The target was an FeS cluster biogenesis domain-containing protein from Aneurinibacillus.

Target sequence: MLRITPAAHKEAAARLKTPQRLSILGILEGGCGFMMRFSLVQGDIPGSSFDCIEEDGIMYCLDTYITKMYPEAFTLDYVENQGFRLYTDSQYMATHLKILHSVEQV

Starting binder sequence: DRLERRIERILEDFEEYVEPEFSDLEEAKEMLEIVIEMLARLIRIKGGLSPEEKEEMREKLEEYKEEYMEEIEEFFERQ

Predicted structure:
């Protein structure tokens, strides 16, 4: 499940281009133990599976591999000086996230 | 080359940190399948690679999958 705070929604509305869709992607990293990094990407990512919610004309889509690895409810937030943040009730997953305009950057 | 090394490190860390945490063979194999699917996606979406380079990396990823599946089977046989 994905929840979007009012602060995150306001910032996404200001930054996303039409059609307004924000994809939250889980990307594996190695070298410091087995871990997942998170990326925010404008738009759809073909060939990937997402669980989406809509709020005021903006689609927020969570990568199903994230919930396969972490079967928890996720919150997307925004805090001045920390950028976008992603967390669950049990832990902080990422901070200083910014919206990428091309999936090729991940 | 950089992506290939990244893939190798991810799989090495899976074997070292994740595989030993599973209590049975099928759980470990299911997680490896997920990891391989995520790596296949990474190859597909990563920029700066030609179609030929992506195909070469997909073939190598399949070889890694077979190798790691066999290692998982051997690990649990020794337990």
């Amino acid at each position: 499940m994905l929840r979007i705070t009012p602060a995150a929604h306001k910032e996404a509305a200001a930054r996303l281009k039409t059609p307004q869709r924000l994809s939250i992607l889980g990307i594996l990293e190695g070298g410091c133990g087995f871990m997942m990094r998170f990326s925010l990407v404008q738009g759809d990512i073909p060939g990937s599976s997402f669980d989406c919610i809509e709020e005021d004309g903006i689609m927020y889509c969570l990568d199903t591999y994230i919930t396969k690895m972490y079967p928890e409810a996720f919150t997307l937030d925004y805090v001045e000086n920390q950028g976008f943040r992603l967390y669950t009730d049990s832990q902080y997953m990422a901070t200083h996230l910014k919206i990428l305009h091309s999936v090729e950057q991940v | 080359d950089r992506l290939e090394r990244r893939i190798e490190r991810i799989l090495e860390d899976f074997e070292e940190y994740v595989e030993p945490e599973f209590s049975d063979l099928e759980e470990a194999k299911e997680m490896l399948e997920i990891v391989i699917e995520m790596l296949a996606r990474l190859i597909r979406i990563k920029g700066g690679l030609s179609p030929e380079e992506k195909e070469e990396m997909r073939e190598k990823l399949e070889e890694y999958k077979e190798e790691y599946m066999e290692e998982i089977e051997e690990f649990f046989e020794r337990q």

All structures and outcomes were computed rather than measured, with each effect inferred by comparing predicted interfaces.

## Mutant 1: D13V, V18R, R41Y, R44Y

The starting binder was the first reference. In helix 1, D13 hydrogen-bonded to the backbone of target G31 and G33, and V18 touched target F34. In helix 2, R41 formed a salt bridge with target D63, and R41 and R44 hydrogen-bonded to the target backbone at G26 and G47, respectively.

The mutant's affinity was estimated to be far below the reference's, and it was dropped. It could not be placed reliably on the target. Losing several polar anchors, or putting a charge beside an aromatic ring, may have been responsible.

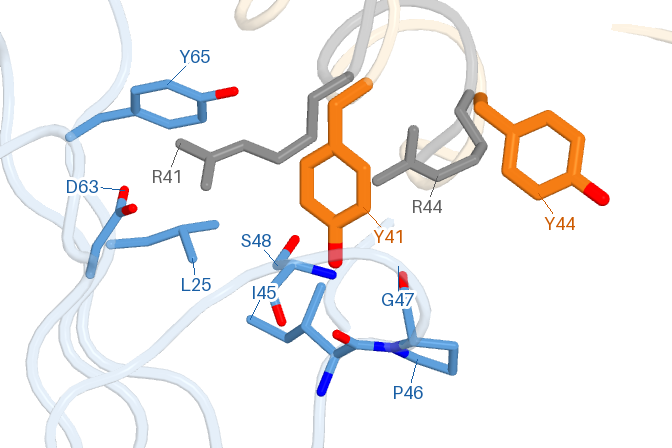
R41Y and R44Y overlaid on the starting pose near target G47, D63 and Y65, with old side chains gray, new ones orange and target residues blue. Each close-up shows one of several predicted models, with close polar atoms joined by dashes; the text goes by what most predictions agree on, which may be fewer bonds.

## Mutant 2: K46R

K46, in the loop after helix 2, hydrogen-bonded to the backbone of the target's terminal V106.

Placed in the reference, K46R left predicted binding about where it was and was not kept. The arginine made no lasting contact, suggesting that the bond to the chain end mattered little.

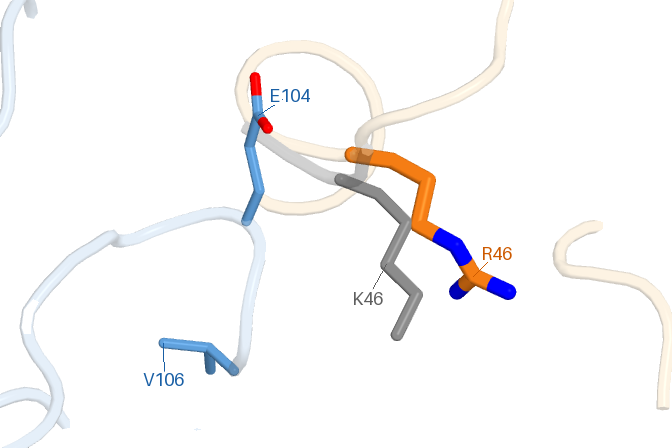
K46R with target E104 and V106.

## Mutant 3: I10T, Y17P, V35E, M38Y

I10, V35 and M38 surrounded target L28. The first two also touched target F34, while M38 reached target M36 and Y65. Y17 lay against target G33.

The prediction was a large regression from the reference, which stayed in place. No dependable binding mode emerged. Polar groups in a hydrophobic patch and a proline within helix 1 were both plausible causes.

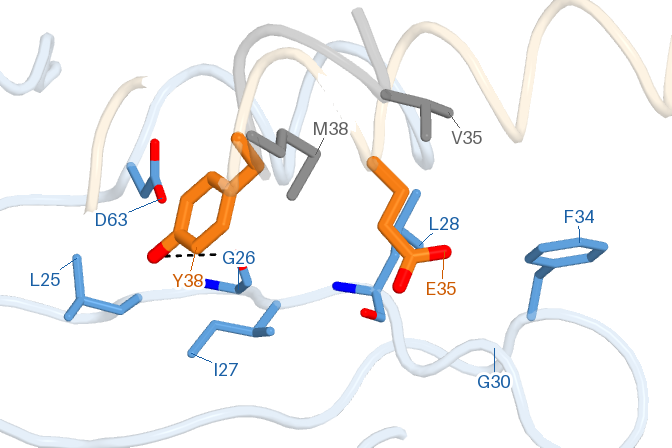
M38Y and V35E near target L28 and F34.

## Mutant 4: I34Y

I34, in helix 2, rested against target Y65.

The modelled grip neither tightened nor loosened appreciably, and I34 was retained. The tyrosine hydrogen-bonded to the backbone of target Y65 and also reached K68 and M69. Meanwhile, binder M31 traded target M69 for F34, and binder R6 lost a backbone hydrogen bond, so gains and losses may have cancelled.

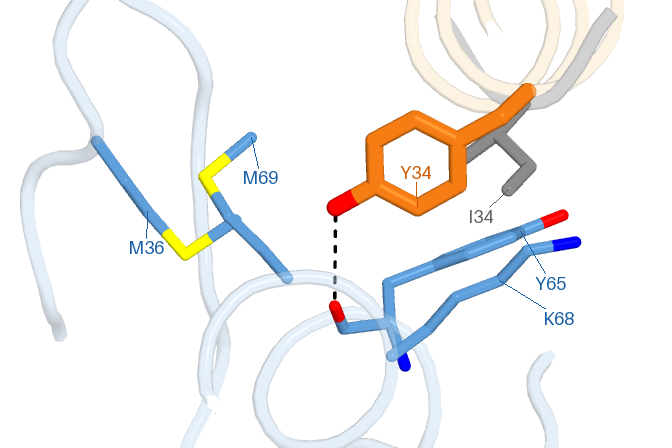
I34Y beside target Y65, K68 and M69.

## Mutant 5: F14W, V18Y, V35F, M38L

F14, V18 and V35 clustered around target F34, and M38 spanned target L28, M36 and Y65.

Under these mutations, predicted affinity moved downward, and none was adopted. Binder W14 and Y18 no longer held the target's ring, F35 kept the valine's partners, and L38 missed target M36. Although all four remained largely hydrophobic, their shapes probably fitted the patch less well.

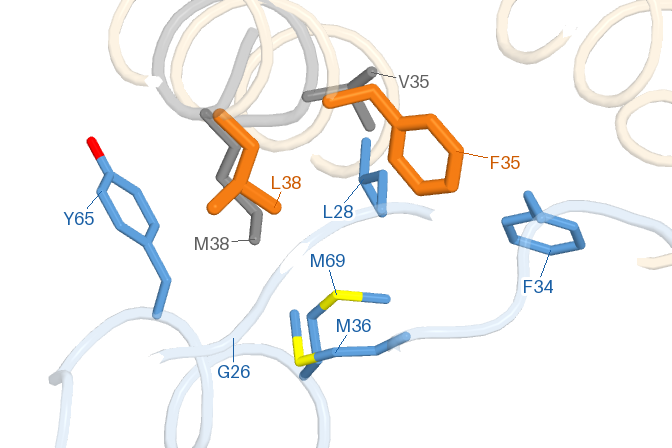
M38L and V35F near target L28, F34, M36 and Y65.

## Mutant 6: Y17H

Y17, in helix 1, covered target G33.

The mutant was expected to bind about as well as the reference and was set aside. Histidine made the same contact, suggesting that a smaller ring sufficed against the exposed glycine backbone.

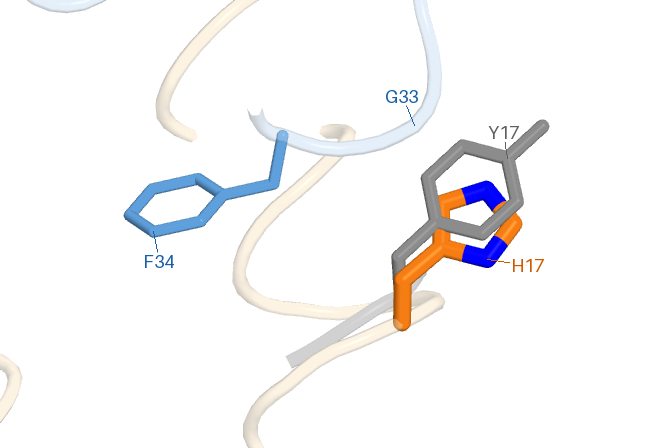
Y17H beside target G33 and F34.

## Mutant 7: R6Q, D13S, M38D, E67D

R6 formed a salt bridge with target E29 and hydrogen-bonded to the L28 backbone. D13 held the target's glycine-rich loop at G31 and G33, M38 sat in the hydrophobic patch, and E67, in helix 3, had no regular partner.

Estimated affinity was far lower than the reference's, and the mutant was discarded. Its position on the target was uncertain. The cost of burying aspartate at position 38 was a likely cause, although that change was not tested alone.

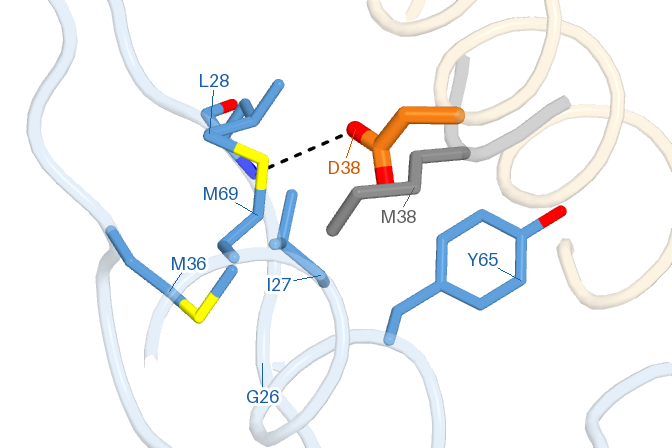
M38D near target L28, M36 and Y65.

## Mutant 8: V18A

V18, in helix 1, touched target F34.

Introducing V18A left computed binding essentially unchanged, so valine stayed. Alanine still reached the ring, implying that little bulk was needed here. Binder R6 lost its hydrogen bond to target L28 without evident cost.

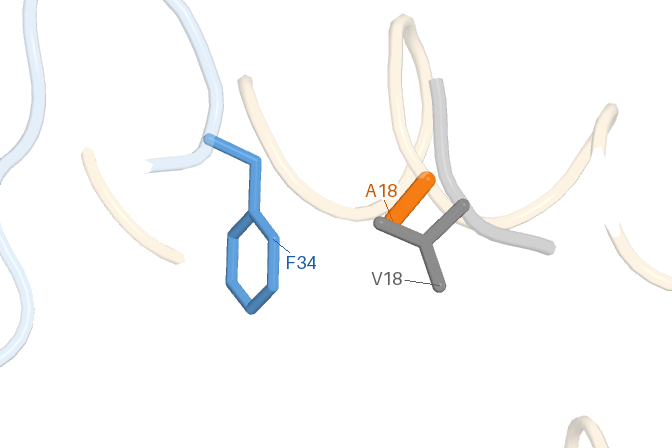
V18A beside target F34.

## Mutant 9: D13W

D13 hydrogen-bonded to target G31 and G33 and leaned against G33 and F34.

The prediction marked a regression, and the reference stood. Tryptophan touched target G30, G33 and F34 but kept only the hydrogen bond to G33. Binder R9, F14 and V18 all lost contacts with this loop, suggesting that the large ring held it away from helix 1.

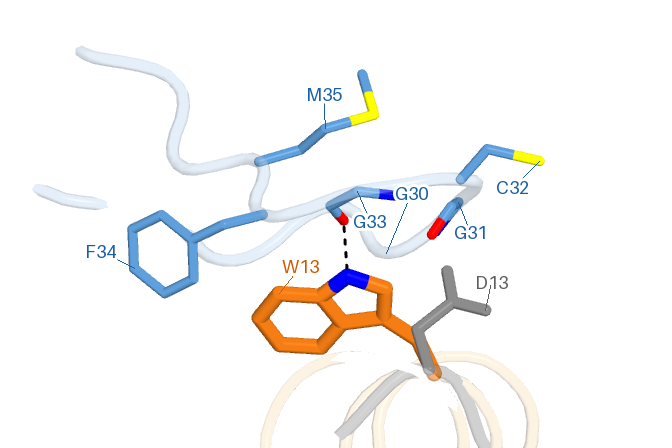
D13W against the target loop from G30 to M35.

## Mutant 10: D13S

The same aspartate, with its hydrogen bonds to target G31 and G33, was changed to serine.

The modelled grip tightened, and this mutant became the reference. Serine preserved both bonds and the contact with target F34, while binder Y17 gained target C32. A small, uncharged polar group may have let the loop settle closer. D13S was therefore unlikely to explain mutant 7 by itself.

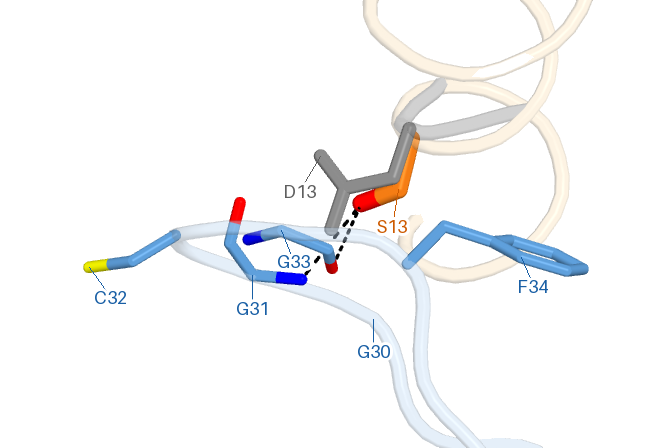
D13S against target G30 to F34.

## Mutant 11: R6K, S13E, F14N, E37D

R6 paired with target E29, S13 hydrogen-bonded to target G31 and G33, and F14 touched target F34. E37, in helix 2, hydrogen-bonded to target Y65.

With these mutations, predicted affinity fell, and the D13S reference was retained. K6 kept the salt bridge and added a bond to the target L28 backbone. However, E13 held only target G31, N14 disengaged, and D37 lost the hydrogen bond. Reduced coverage of target F34 offered one explanation.

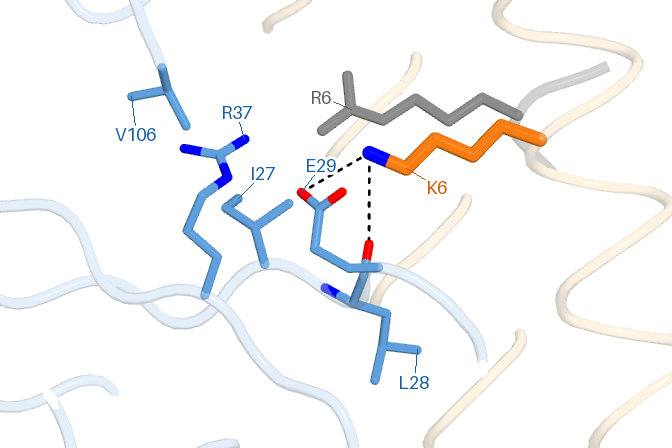
R6K near target L28, E29 and R37.

## Mutant 12: R9L, E37Q, R44E, G47P

R9 lay along target G30 and G31, E37 hydrogen-bonded to target Y65, and R44 bonded to the backbone of target G47. The binder's own G47, in a loop, grazed target E104.

The mutant was expected to match the reference and was not carried forward. Q37 preserved the hydrogen bond, L9 only brushed the glycines, and E44 lost contact. Fuller contact between P47 and target E104, and a new bond from binder R41 to target S48, may have compensated.

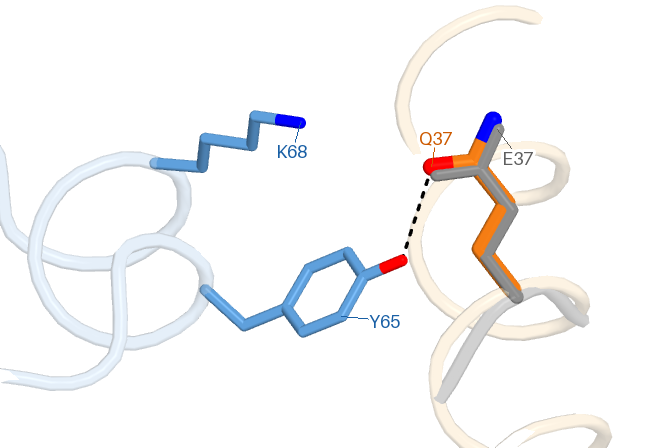
E37Q beside target Y65 and K68.

## Mutant 13: I34L, V35M, E37D, R44H

I34 touched target Y65 and K68, and V35 bridged target L28 and F34. E37 and R44 hydrogen-bonded to target Y65 and G47, respectively.

Affinity was estimated to be lower than the reference's, and the mutations were dropped. L34 added target M69, but D37 and H44 lost their hydrogen bonds. Binder M35, S13 and F14 all lost touch with target F34, again pointing to that ring as a likely factor.

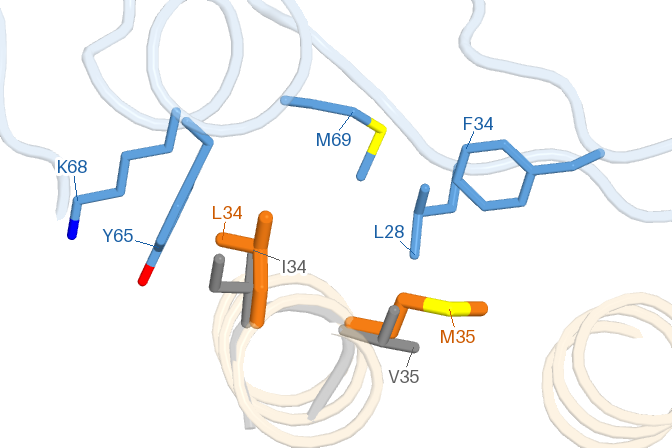
I34L and V35M near target L28, F34, Y65 and M69.

## Mutant 14: R9Q, S13D, L42Q, G47A

R9 and S13 engaged the target's glycine-rich loop. L42, in helix 2, had no consistent partner, and binder G47 only skimmed target E104.

Together, these mutations shifted predicted binding favorably and gave a new reference. Q42 contacted target I27 and L28 and hydrogen-bonded to the L28 backbone, as suits an amide beside an exposed strand. A47 rested on target E104, Q9 kept the arginine's partners, and D13 bonded only to target G31. Binder I10 and L39 picked up target F34 and L28, respectively, while R6 lost its salt bridge. Q42 was a plausible contributor, but no single mutation could be credited.

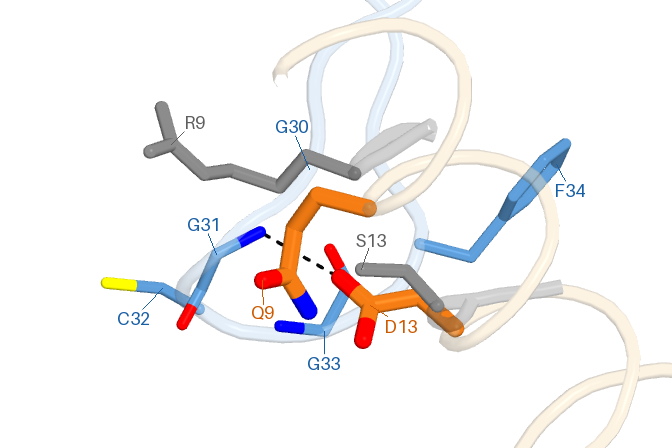
S13D and R9Q against target G30 to F34.

## Mutant 15: E37D

E37 lay against target Y65 and hydrogen-bonded to it.

The prediction showed no real change from the reference, which kept glutamate. The shorter aspartate touched the ring without the bond. That bond thus seemed dispensable, making E37D an unlikely sole cause of the declines in mutants 11 and 13.

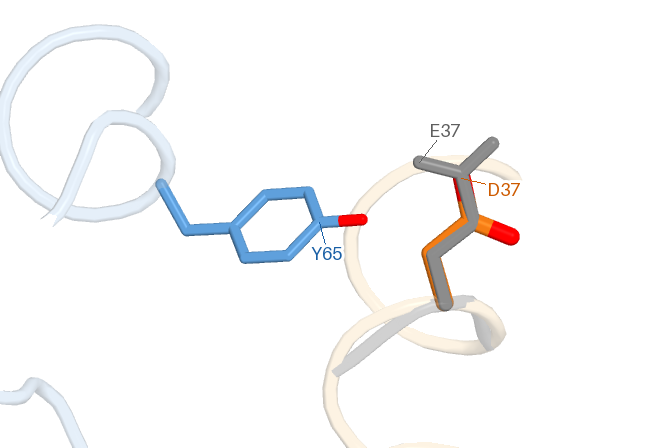
E37D beside target Y65.

## Mutant 16: Q9R, D13S, I34F, K60E

Q9 touched target G30 and G31, D13 hydrogen-bonded to target G31, and I34 contacted target Y65 and K68. K60, in helix 3, was not engaged with the target.

The modelled grip loosened, and the reference was unchanged. R9 only skirted the glycines, S13 kept the bond to target G31, and F34 of the binder added target M69. Binder E37 lost its hydrogen bond and L39 its contact with target L28. Since serine had helped earlier and tyrosine was tolerated at position 34, the contacts offered no clear explanation.

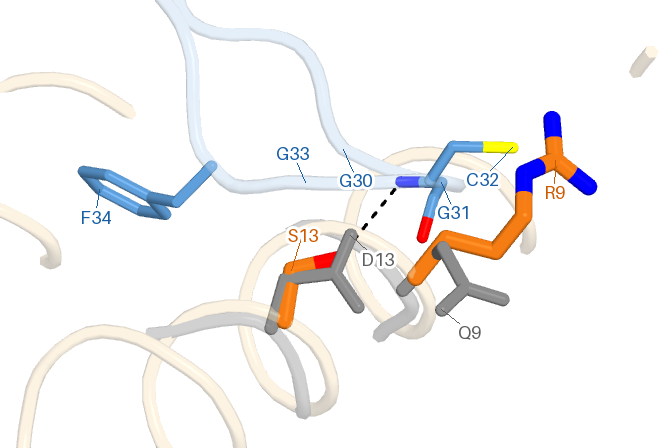
D13S and Q9R against target G30 to F34.

## Final design and target preferences

Mutant 14 was the best overall, with a confidently modelled interface and predicted binding far better than at the start. Its net mutations were R9Q, L42Q and G47A.

Final binder sequence: DRLERRIEQILEDFEEYVEPEFSDLEEAKEMLEIVIEMLARQIRIKAGLSPEEKEEMREKLEEYKEEYMEEIEEFFERQ

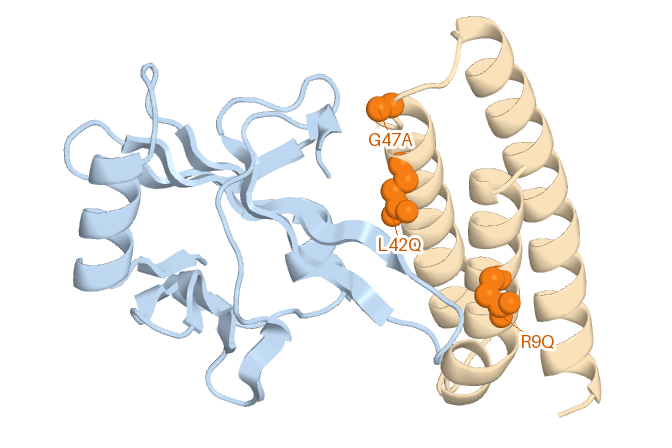
The final complex, with the target pale blue, the binder pale orange and side chains differing from the start as orange spheres.

The predictions favored close hydrophobic coverage of target L28, F34, M36 and Y65, supplied mainly by binder I10, F14, V35 and M38. The target's glycine-rich loop suited a short hydrogen-bonding residue, serine or aspartate, at binder position 13. In the best design, binder R41 paired with target D63, while R41, Q42 and R44 hydrogen-bonded to exposed target backbone. Q9 and A47 added peripheral contacts, although their separate value was untested.

Binder positions 17, 18, 34, 37 and 46 each tolerated a single substitution without predicted gain. The predictions argued against tryptophan at position 13 and, less directly because mutations were combined, against charges at positions 18, 35 and 38, proline in helix 1, and changes that uncovered target F34.